Scientist: How does a binder grip a site where greasy helix side chains lie beside aspartates and a proline-bearing loop? The target is the DNA repair protein methylated-DNA--[protein]-cysteine S-methyltransferase from Atopobiaceae, and the binder is a nanobody.

Target: MQPVDSNEEPVSFGGFGAWLDAYIQGDGPSSALVEVEWPEDATAFCLWVWQSLAEVPQGTTVTYGQLARKWEEERGGRMAAQAVGGALRRNPLPLVYPCHRVLGANGSITGYAGGTRFKHDLLVHENVLDHVRPSER

Starting nanobody: EVQLVESGGGLVQTGGSLRLSCTASGSISRFLIMGWYRQVPGTQYELVAGILVTGVTFYEDSVKGRFTISRDNAKNTLYLQMNSLKPEDTGMYYCAGRLLGSRHDSWGQGTQVTVSS

Structure prediction before any mutation:
């Protein structure tokens, strides 16, 4: 049972609910539907990583290394793929900023604050793993 | 279907503490998000606190610093530790969650919290 009132938008989990409803239905909702309050102590790199996640569409993935190289191309210098992992662990609004879509270099499912099994389940929901069914291995 | 059952409500004086529990009939690790709502009869449901599958938590402004949401996946239980209770915290408290693949939230039937002045 979901709260309903004639004068209110359907809201679940602090205004996150409309985004969740669309995500569950497979619609690939935009991060623009959800306002986020970024941590005051976030580094420029963390903010860049989190905002870059919003550009990874449902049904697609990127690697830690790809994000690190993109930073290098835009900002110069060197950035370790491990540093990307650190920023992902600090993600203030998972799902909406889809850190689960970032994989290891060989497509491996490594690291996720909700556990790698849940990361796998999210990717199945998003049809990423349609290409990695047991019969296709 | 996963059932949610709340417990731990009761009558407490202003300044007191209560710990609410929400026990699930299945694994709570399958929820994208879980949380606690409260309602005073005749008013809207108010989201009090939530916890995402990743452990990220969030709170309604009026309870920040006083309430703590947590979960124990091994016991399939969600908790709400409520400290420094005020009469305004009085209401029926509901555990809720959204499973991946479900079009609807799972809801408990509620536990009453009454804070006397």
């Amino acid at each position: 049972m979901q709260p309903v009132d004639s004068n209110e938008e359907p809201v679940s989990f602090g205004g996150f609910g409309a985004w969740l409803d669309a995500y569950i239905q497979g619609d690939g909702p935009s991060s623009a539907l959800v306002e986020v309050e970024w941590p005051e102590d976030a580094t420029a790199f963390c903010l860049w990583v989190w905002q870059s996640l919003a550009e990874v569409p449902q049904g697609t993935t990127v690697t830690y290394g790809q994000l690190a190289r993109k930073w290098e191309e835009e900002r110069g210098g060197r950035m370790a793929a491990q540093a990307v992992g650190g920023a992902l662990r600090r993600n203030p609004l998972p799902l909406v900023y889809p850190c689960h879509r970032v994989l290891g270099a060989n497509g491996s499912i490594t690291g996720y604050a909700g556990g790698t099994r849940f990361k796998h389940d999210l990717l199945v929901h998003e049809n990423v793993l349609d290409h990695v069914r047991p019969s296709e291995r | 279907e996963v059932q949610l059952v709340e417990s731990g409500g009761g009558l407490v004086q202003t300044g007191g503490s209560l710990r609410l529990s929400c026990t699930a009939s299945g694994s709570i690790s399958r929820f994208l998000i879980m949380g606690w709502y409260r309602q005073v009869p005749g008013t809207q449901y108010e989201l009090v606190a939530g916890i995402l599958v990743t452990g990220v938590t969030f709170y309604e402004d009026s309870v920040k610093g006083r309430f703590t949401i947590s979960r124990d996946n091994a016991k399939n239980t969600l908790y709400l530790q409520m400290n420094s209770l005020k009469p305004e915290d009085t209401g029926m408290y509901y555990c809720a969650g959204r499973l991946l693949g479900s079009r609807h939230d799972s809801w408990g039937q509620g536990t009453q919290v009454t804070v006397s002045s």

Colleague: All structures and outcomes here are computed, not measured. Numbering is sequential, without an antibody scheme. The nanobody's CDR1 and CDR2 loops cover mostly hydrophobic surface, while CDR3 reaches the target's Asp21 and Asp121.

Scientist: Take the binder edits p.Ser29Thr, p.Leu32Phe and p.Val53Phe. Ser29 grazes target Phe118, Val53 rests against it, and Leu32 meets target Ile24, Leu95 and Phe118. Improvement or liability?

Colleague: A predicted liability, with no reliable pose. The rings may crowd the site, but no edit is isolated.

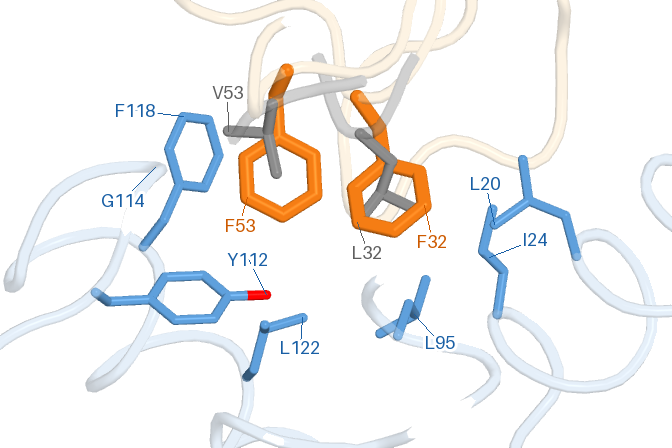
Edits p.Leu32Phe and p.Val53Phe, old side chains gray and new orange, with target residues including Ile24, Leu95 and Phe118 in blue. The close-ups each come from a single predicted structure, whose polar contacts are dashed; the discussion ignores those that don't recur across predictions.

Scientist: In CDR3, Leu99 has no stable contact. Does p.Leu99Ala represent an improvement?

Colleague: No, predicted binding is about level, so leucine stays. Alanine only brushes target Ile24, suggesting a peripheral position.

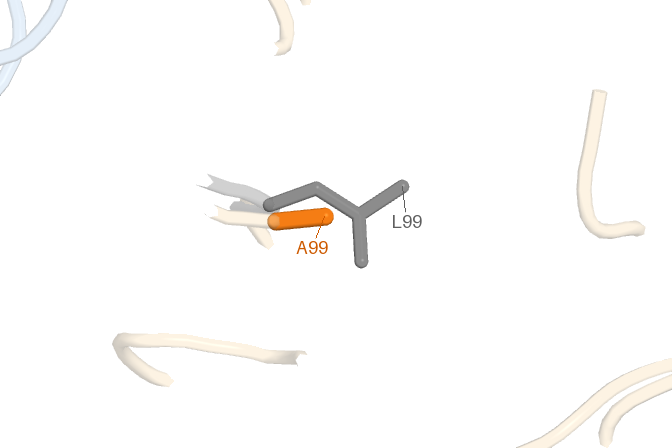
Edit p.Leu99Ala, with no target residue near enough to draw.

Scientist: Could p.Phe31Trp, p.Thr54Ile and p.Ala96Ile boost binding? Phe31 grazes target Phe118, Thr54 meets target Pro94, Tyr112 and Ala113, and Ala96 has no regular partner.

Colleague: No, they likely reduce it, and no dependable pose is predicted. Any of these larger side chains could be responsible.

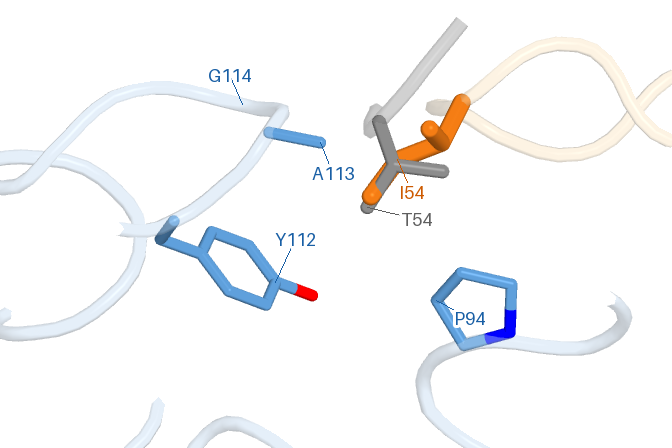
Edit p.Thr54Ile beside target Pro94, Tyr112, Ala113 and Gly114.

Scientist: Does p.Thr54Val alone, against those same target loops, compromise recognition?

Colleague: Yes, predicted recognition suffers and the pose is uncertain. Valine replaces threonine's hydroxyl with a methyl, so polarity may matter here.

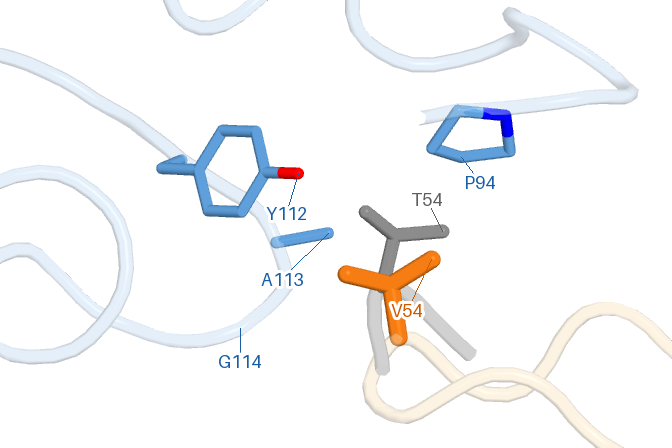
Edit p.Thr54Val beside target Pro94, Tyr112, Ala113 and Gly114.

Scientist: Is p.Ser29Tyr with p.Leu100Tyr harmful or helpful? Ser29 skims target Phe118, while Leu100 lies against target Asp121, Leu122 and His125.

Colleague: Very harmful, the prediction suggests, with no credible pose. A tyrosine may be too bulky at either position.

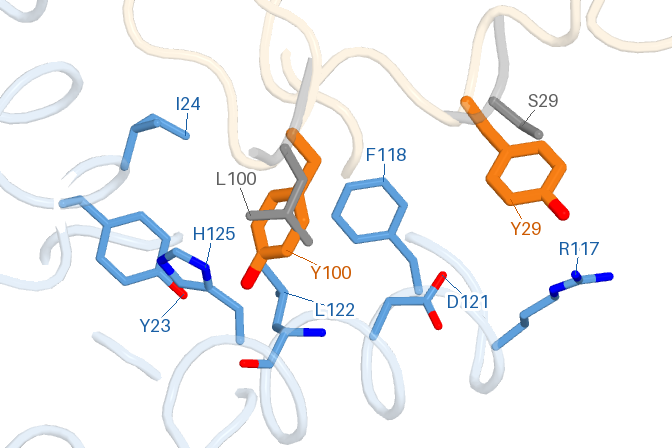
Edits p.Leu100Tyr and p.Ser29Tyr laid onto the earlier pose, near target Phe118, Asp121, Leu122 and His125.

Scientist: Gly101 in CDR3 makes no lasting contact. Does p.Gly101Leu improve binding, or is it a liability?

Colleague: It improves predicted binding, and this mutant becomes the working design. Leucine reaches target His125, probably burying ring surface that glycine cannot. The pose shifts: binder Trp107 gains target Val4, while binder Leu32, Phe58 and Leu100 lose target Ile24, Phe13 and His125, respectively.

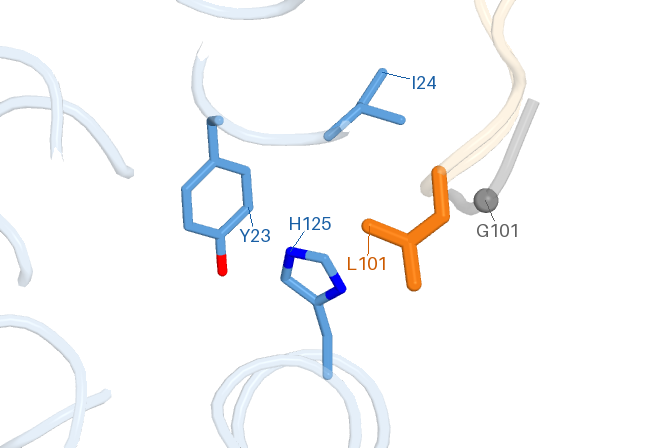
Edit p.Gly101Leu near target Tyr23, Ile24 and His125.

Scientist: In CDR1, Arg30 and Phe31 both graze target Phe118. Is p.Arg30Lys with p.Phe31Trp an improvement?

Colleague: No, a predicted regression. Both replacements still only graze that ring, so the contacts don't explain it.

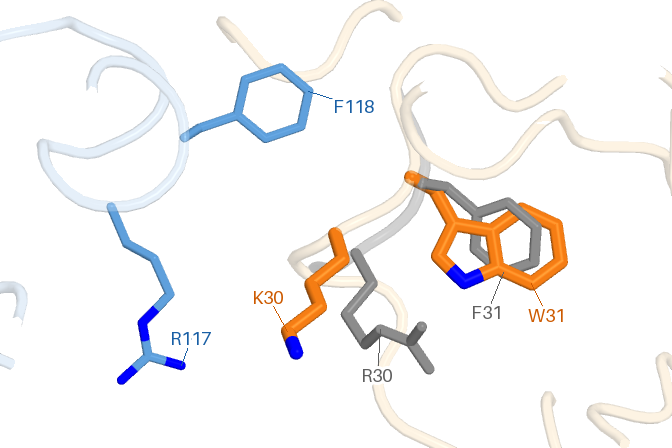
Edits p.Arg30Lys and p.Phe31Trp near target Arg117 and Phe118, with the old binder laid onto the new pose.

Scientist: Could p.Arg30Ile with p.Thr54Val boost binding? Arg30 brushes target Phe118, and Thr54 still meets target Pro94, Tyr112 and Ala113.

Colleague: No, predicted binding falls sharply. Both positions keep their partners and Val54 adds target Gly114, but the binder shifts, its Leu32 losing target Leu20 and its Leu101 losing target His125. This fits a preference for threonine, though p.Arg30Ile may contribute.

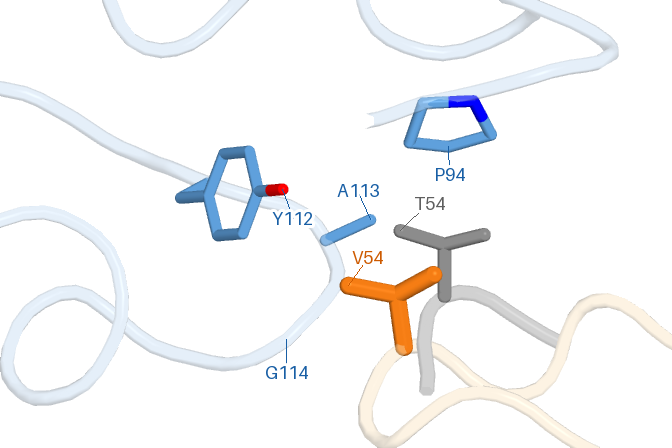
Edit p.Thr54Val against target Pro94, Tyr112, Ala113 and Gly114.

Scientist: Binder Leu99 still lacks a stable contact. Does p.Leu99Ala compromise recognition in this working design?

Colleague: Yes, here predicted recognition is compromised. Ala99 skims target Ile24. Binder Tyr37 gains target Ser12 and a hydrogen bond to the target's Val11 backbone, while binder Trp107 loses target Val4. The effect seems indirect and dependent on context.

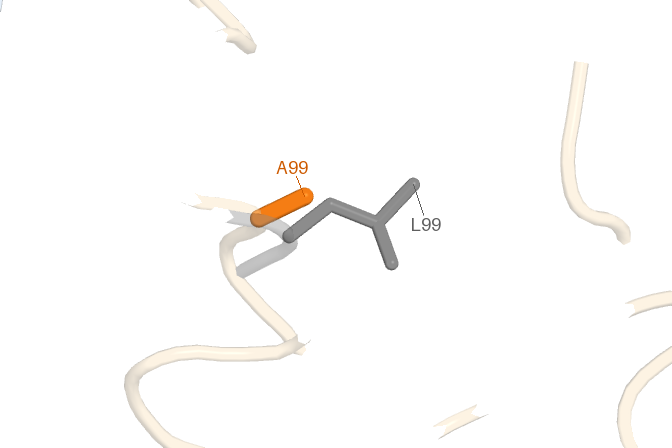
Edit p.Leu99Ala, with no target residue within drawing range.

Scientist: Are p.Ser29Tyr, p.Arg98His and p.Leu101Trp harmful or helpful? Ser29 grazes target Phe118, Arg98 forms a salt bridge with target Asp21, and Leu101 leans on target His125.

Colleague: Very harmful, by prediction, and no pose is trustworthy. Histidine is short and mostly neutral, so it probably forfeits the bridge, though the other new rings could also interfere.

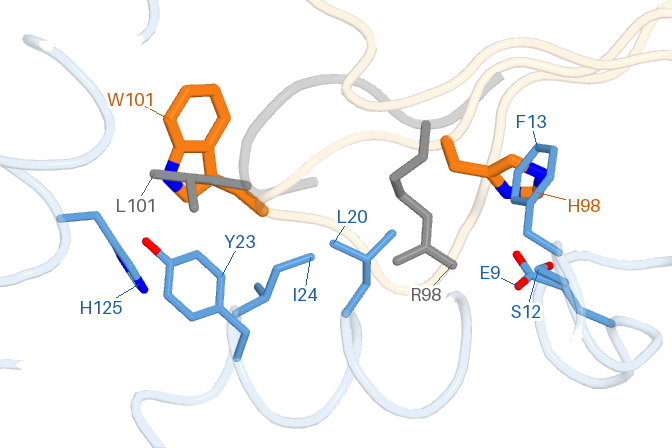
Edits p.Arg98His and p.Leu101Trp laid onto the earlier pose, near target Phe13, Leu20, Ile24 and His125.

Scientist: Do p.Leu32Val, p.Val53Glu and p.Asp105Lys improve binding, or are they a liability? Leu32 contacts target Leu20, Leu95 and Phe118; Val53 meets target Gly114 and Phe118; Asp105 skims target Ser12 and Phe13.

Colleague: A severe predicted liability, leaving the pose unresolved. Burying glutamate against a phenyl ring could be costly, but the shorter side chain and the charge reversal are also suspects.

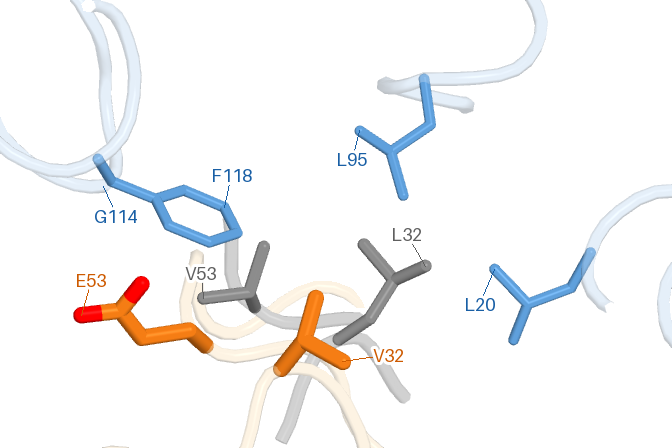
Edits p.Leu32Val and p.Val53Glu near target Leu20, Leu95, Gly114 and Phe118.

Scientist: Thr57 and Phe58 in CDR2 and His104 in CDR3 now lack persistent contacts. Do p.Thr57Pro, p.Phe58Val and p.His104Pro represent an improvement?

Colleague: Yes, a large predicted improvement, and all enter the working design. Pro57 meets target Pro10, Val58 meets target Phe16, and Pro104 stays unengaged. As the pose shifts, binder Leu47 gains target Phe16 and Gly17, binder Ile33 trades target Phe13 for Leu20, and binder Leu32 loses target Leu20 and Phe118. The prolines may stiffen the loops while valine permits a closer fit, but the credit cannot be divided.

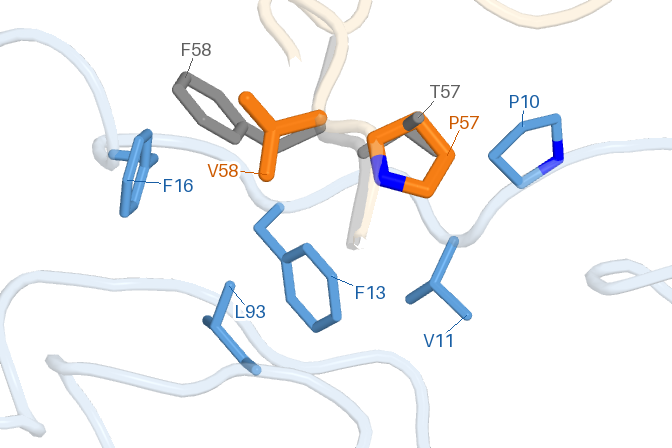
Edits p.Phe58Val and p.Thr57Pro near target Pro10, Phe13 and Phe16, with the old binder laid onto the new pose.

Scientist: Could p.Met34Leu with p.Leu99Ala boost binding? Met34 in CDR1 has no regular partner, and Leu99 now brushes target Ile24.

Colleague: Yes, binding is predicted to rise, and both are carried forward. Their own contacts are unchanged, but binder Leu32 regains target Phe118 and binder Leu100 gains target Ile24, although binder Asp61 loses a hydrogen bond to target Ser12. The loops may settle better. Alanine alone was neutral or harmful earlier, so the gain may depend on Leu34 or the new pose.

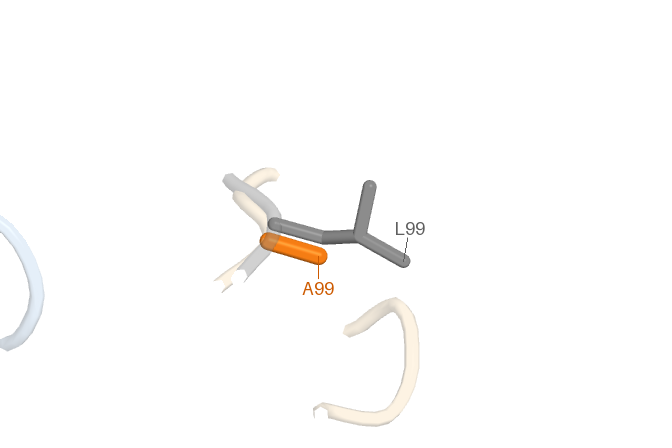
Edit p.Leu99Ala, with no target residue close enough to show.

Scientist: Binder Leu32 now nestles among target Tyr23, Ile24, Leu95 and Phe118. Does p.Leu32Asn compromise recognition?

Colleague: Yes, predicted recognition is badly compromised. Asparagine merely grazes target Asp121, and a shift puts binder Arg103 near target Arg117, positive against positive. This hydrophobic cluster probably cannot compensate an amide for losing its water.

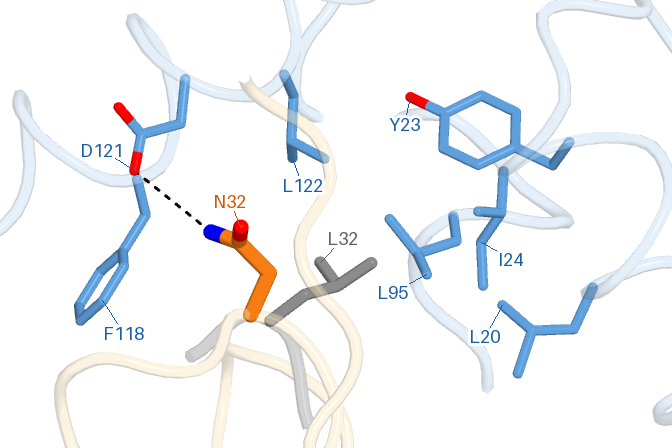
Edit p.Leu32Asn among target Tyr23, Ile24, Leu95, Phe118 and Asp121.

Scientist: Are p.Ala99Gly, p.Leu100Phe and p.Leu101Val harmful or helpful? Ala99 skims target Ile24; Leu100 meets target Ile24, Leu122 and His125; Leu101 covers target Asp121, Val124 and His125.

Colleague: Harmful, the prediction suggests. The pose moves, with Gly99 still skimming its partner. Phe100 trades target Ile24 for Phe118 and Asp121, while Val101 keeps only target His125. Valine's shorter reach or glycine's flexibility may outweigh the ring's new contacts.

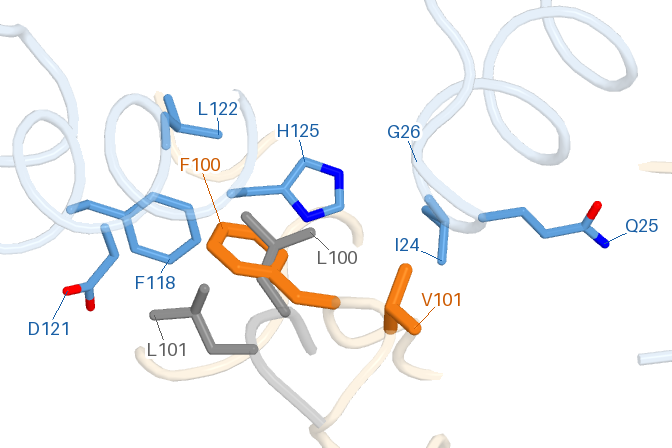
Edits p.Leu100Phe and p.Leu101Val near target Ile24, Phe118, Asp121 and His125.

Scientist: Is p.Leu52Ile with p.Arg98Thr an improvement or a liability? Leu52 contacts target Phe16 and Pro94, while Arg98 pairs with target Asp21 and lies along target Ile24.

Colleague: A predicted liability. Ile52 adds target Leu95, and Thr98 keeps target Ile24 but loses the salt bridge. In the shifted pose, binder Ile33 gains target Phe16 and binder Leu100 gains target Asp121, but binder Leu32 and Leu100 leave target Ile24. The missing charge pair is a plausible cause, though not isolated.

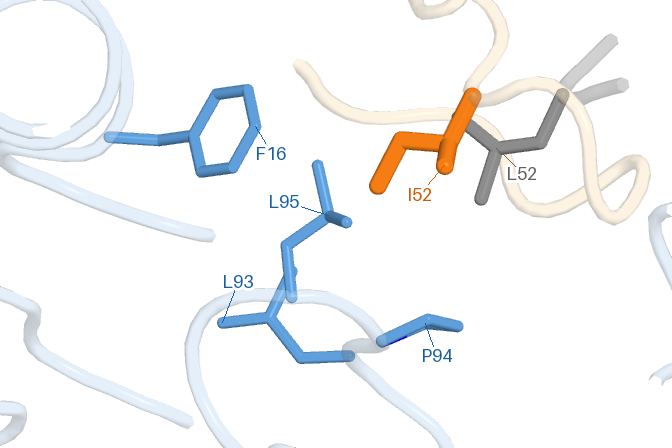
Edit p.Leu52Ile beside target Phe16, Leu93, Pro94 and Leu95.

Scientist: Which design comes out best overall?

Colleague: The one carrying p.Met34Leu, p.Thr57Pro, p.Phe58Val, p.Leu99Ala, p.Gly101Leu and p.His104Pro. It is predicted to bind far better than the start, with a confidently modelled interface.

Final nanobody: EVQLVESGGGLVQTGGSLRLSCTASGSISRFLILGWYRQVPGTQYELVAGILVTGVPVYEDSVKGRFTISRDNAKNTLYLQMNSLKPEDTGMYYCAGRALLSRPDSWGQGTQVTVSS

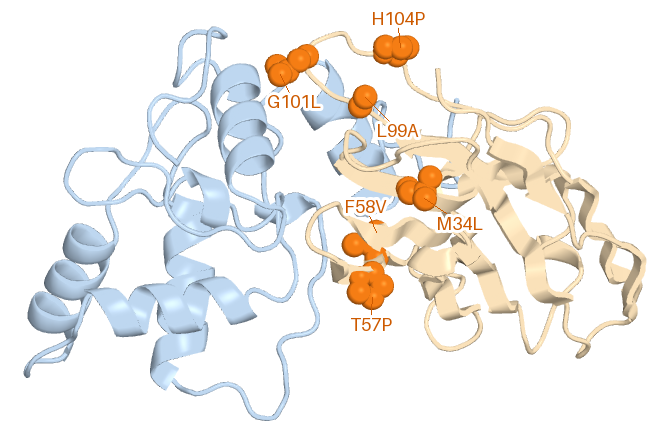
The final complex, target pale blue and binder pale orange, with side chains that differ from the start as orange spheres.

Scientist: So what does this target want from a binder?

Colleague: The predictions favor aliphatic side chains over its hydrophobic surface. Binder Leu32 sits among target Tyr23, Ile24, Leu95 and Phe118, with binder Ile33 on target Leu20 and binder Val53 on target Phe118. Binder Leu47, Leu52 and Val58 surround target Phe16, while binder Leu100 and Leu101 cover the helix bearing target His125.

They also favor some polar partners: binder Thr54 beside target Pro94 and Tyr112, and binder Arg98 and Arg103 forming salt bridges with target Asp21 and Asp121. Binder Pro57, Val58 and Pro104 are supported only as a set.

The clearest things to avoid in the binder are a polar amide at 32 and losing the hydroxyl at 54. Combined edits also caution, less certainly, against aromatic rings at 32, 53, 100 or 101, a negative charge at 53, and giving up arginine at 98.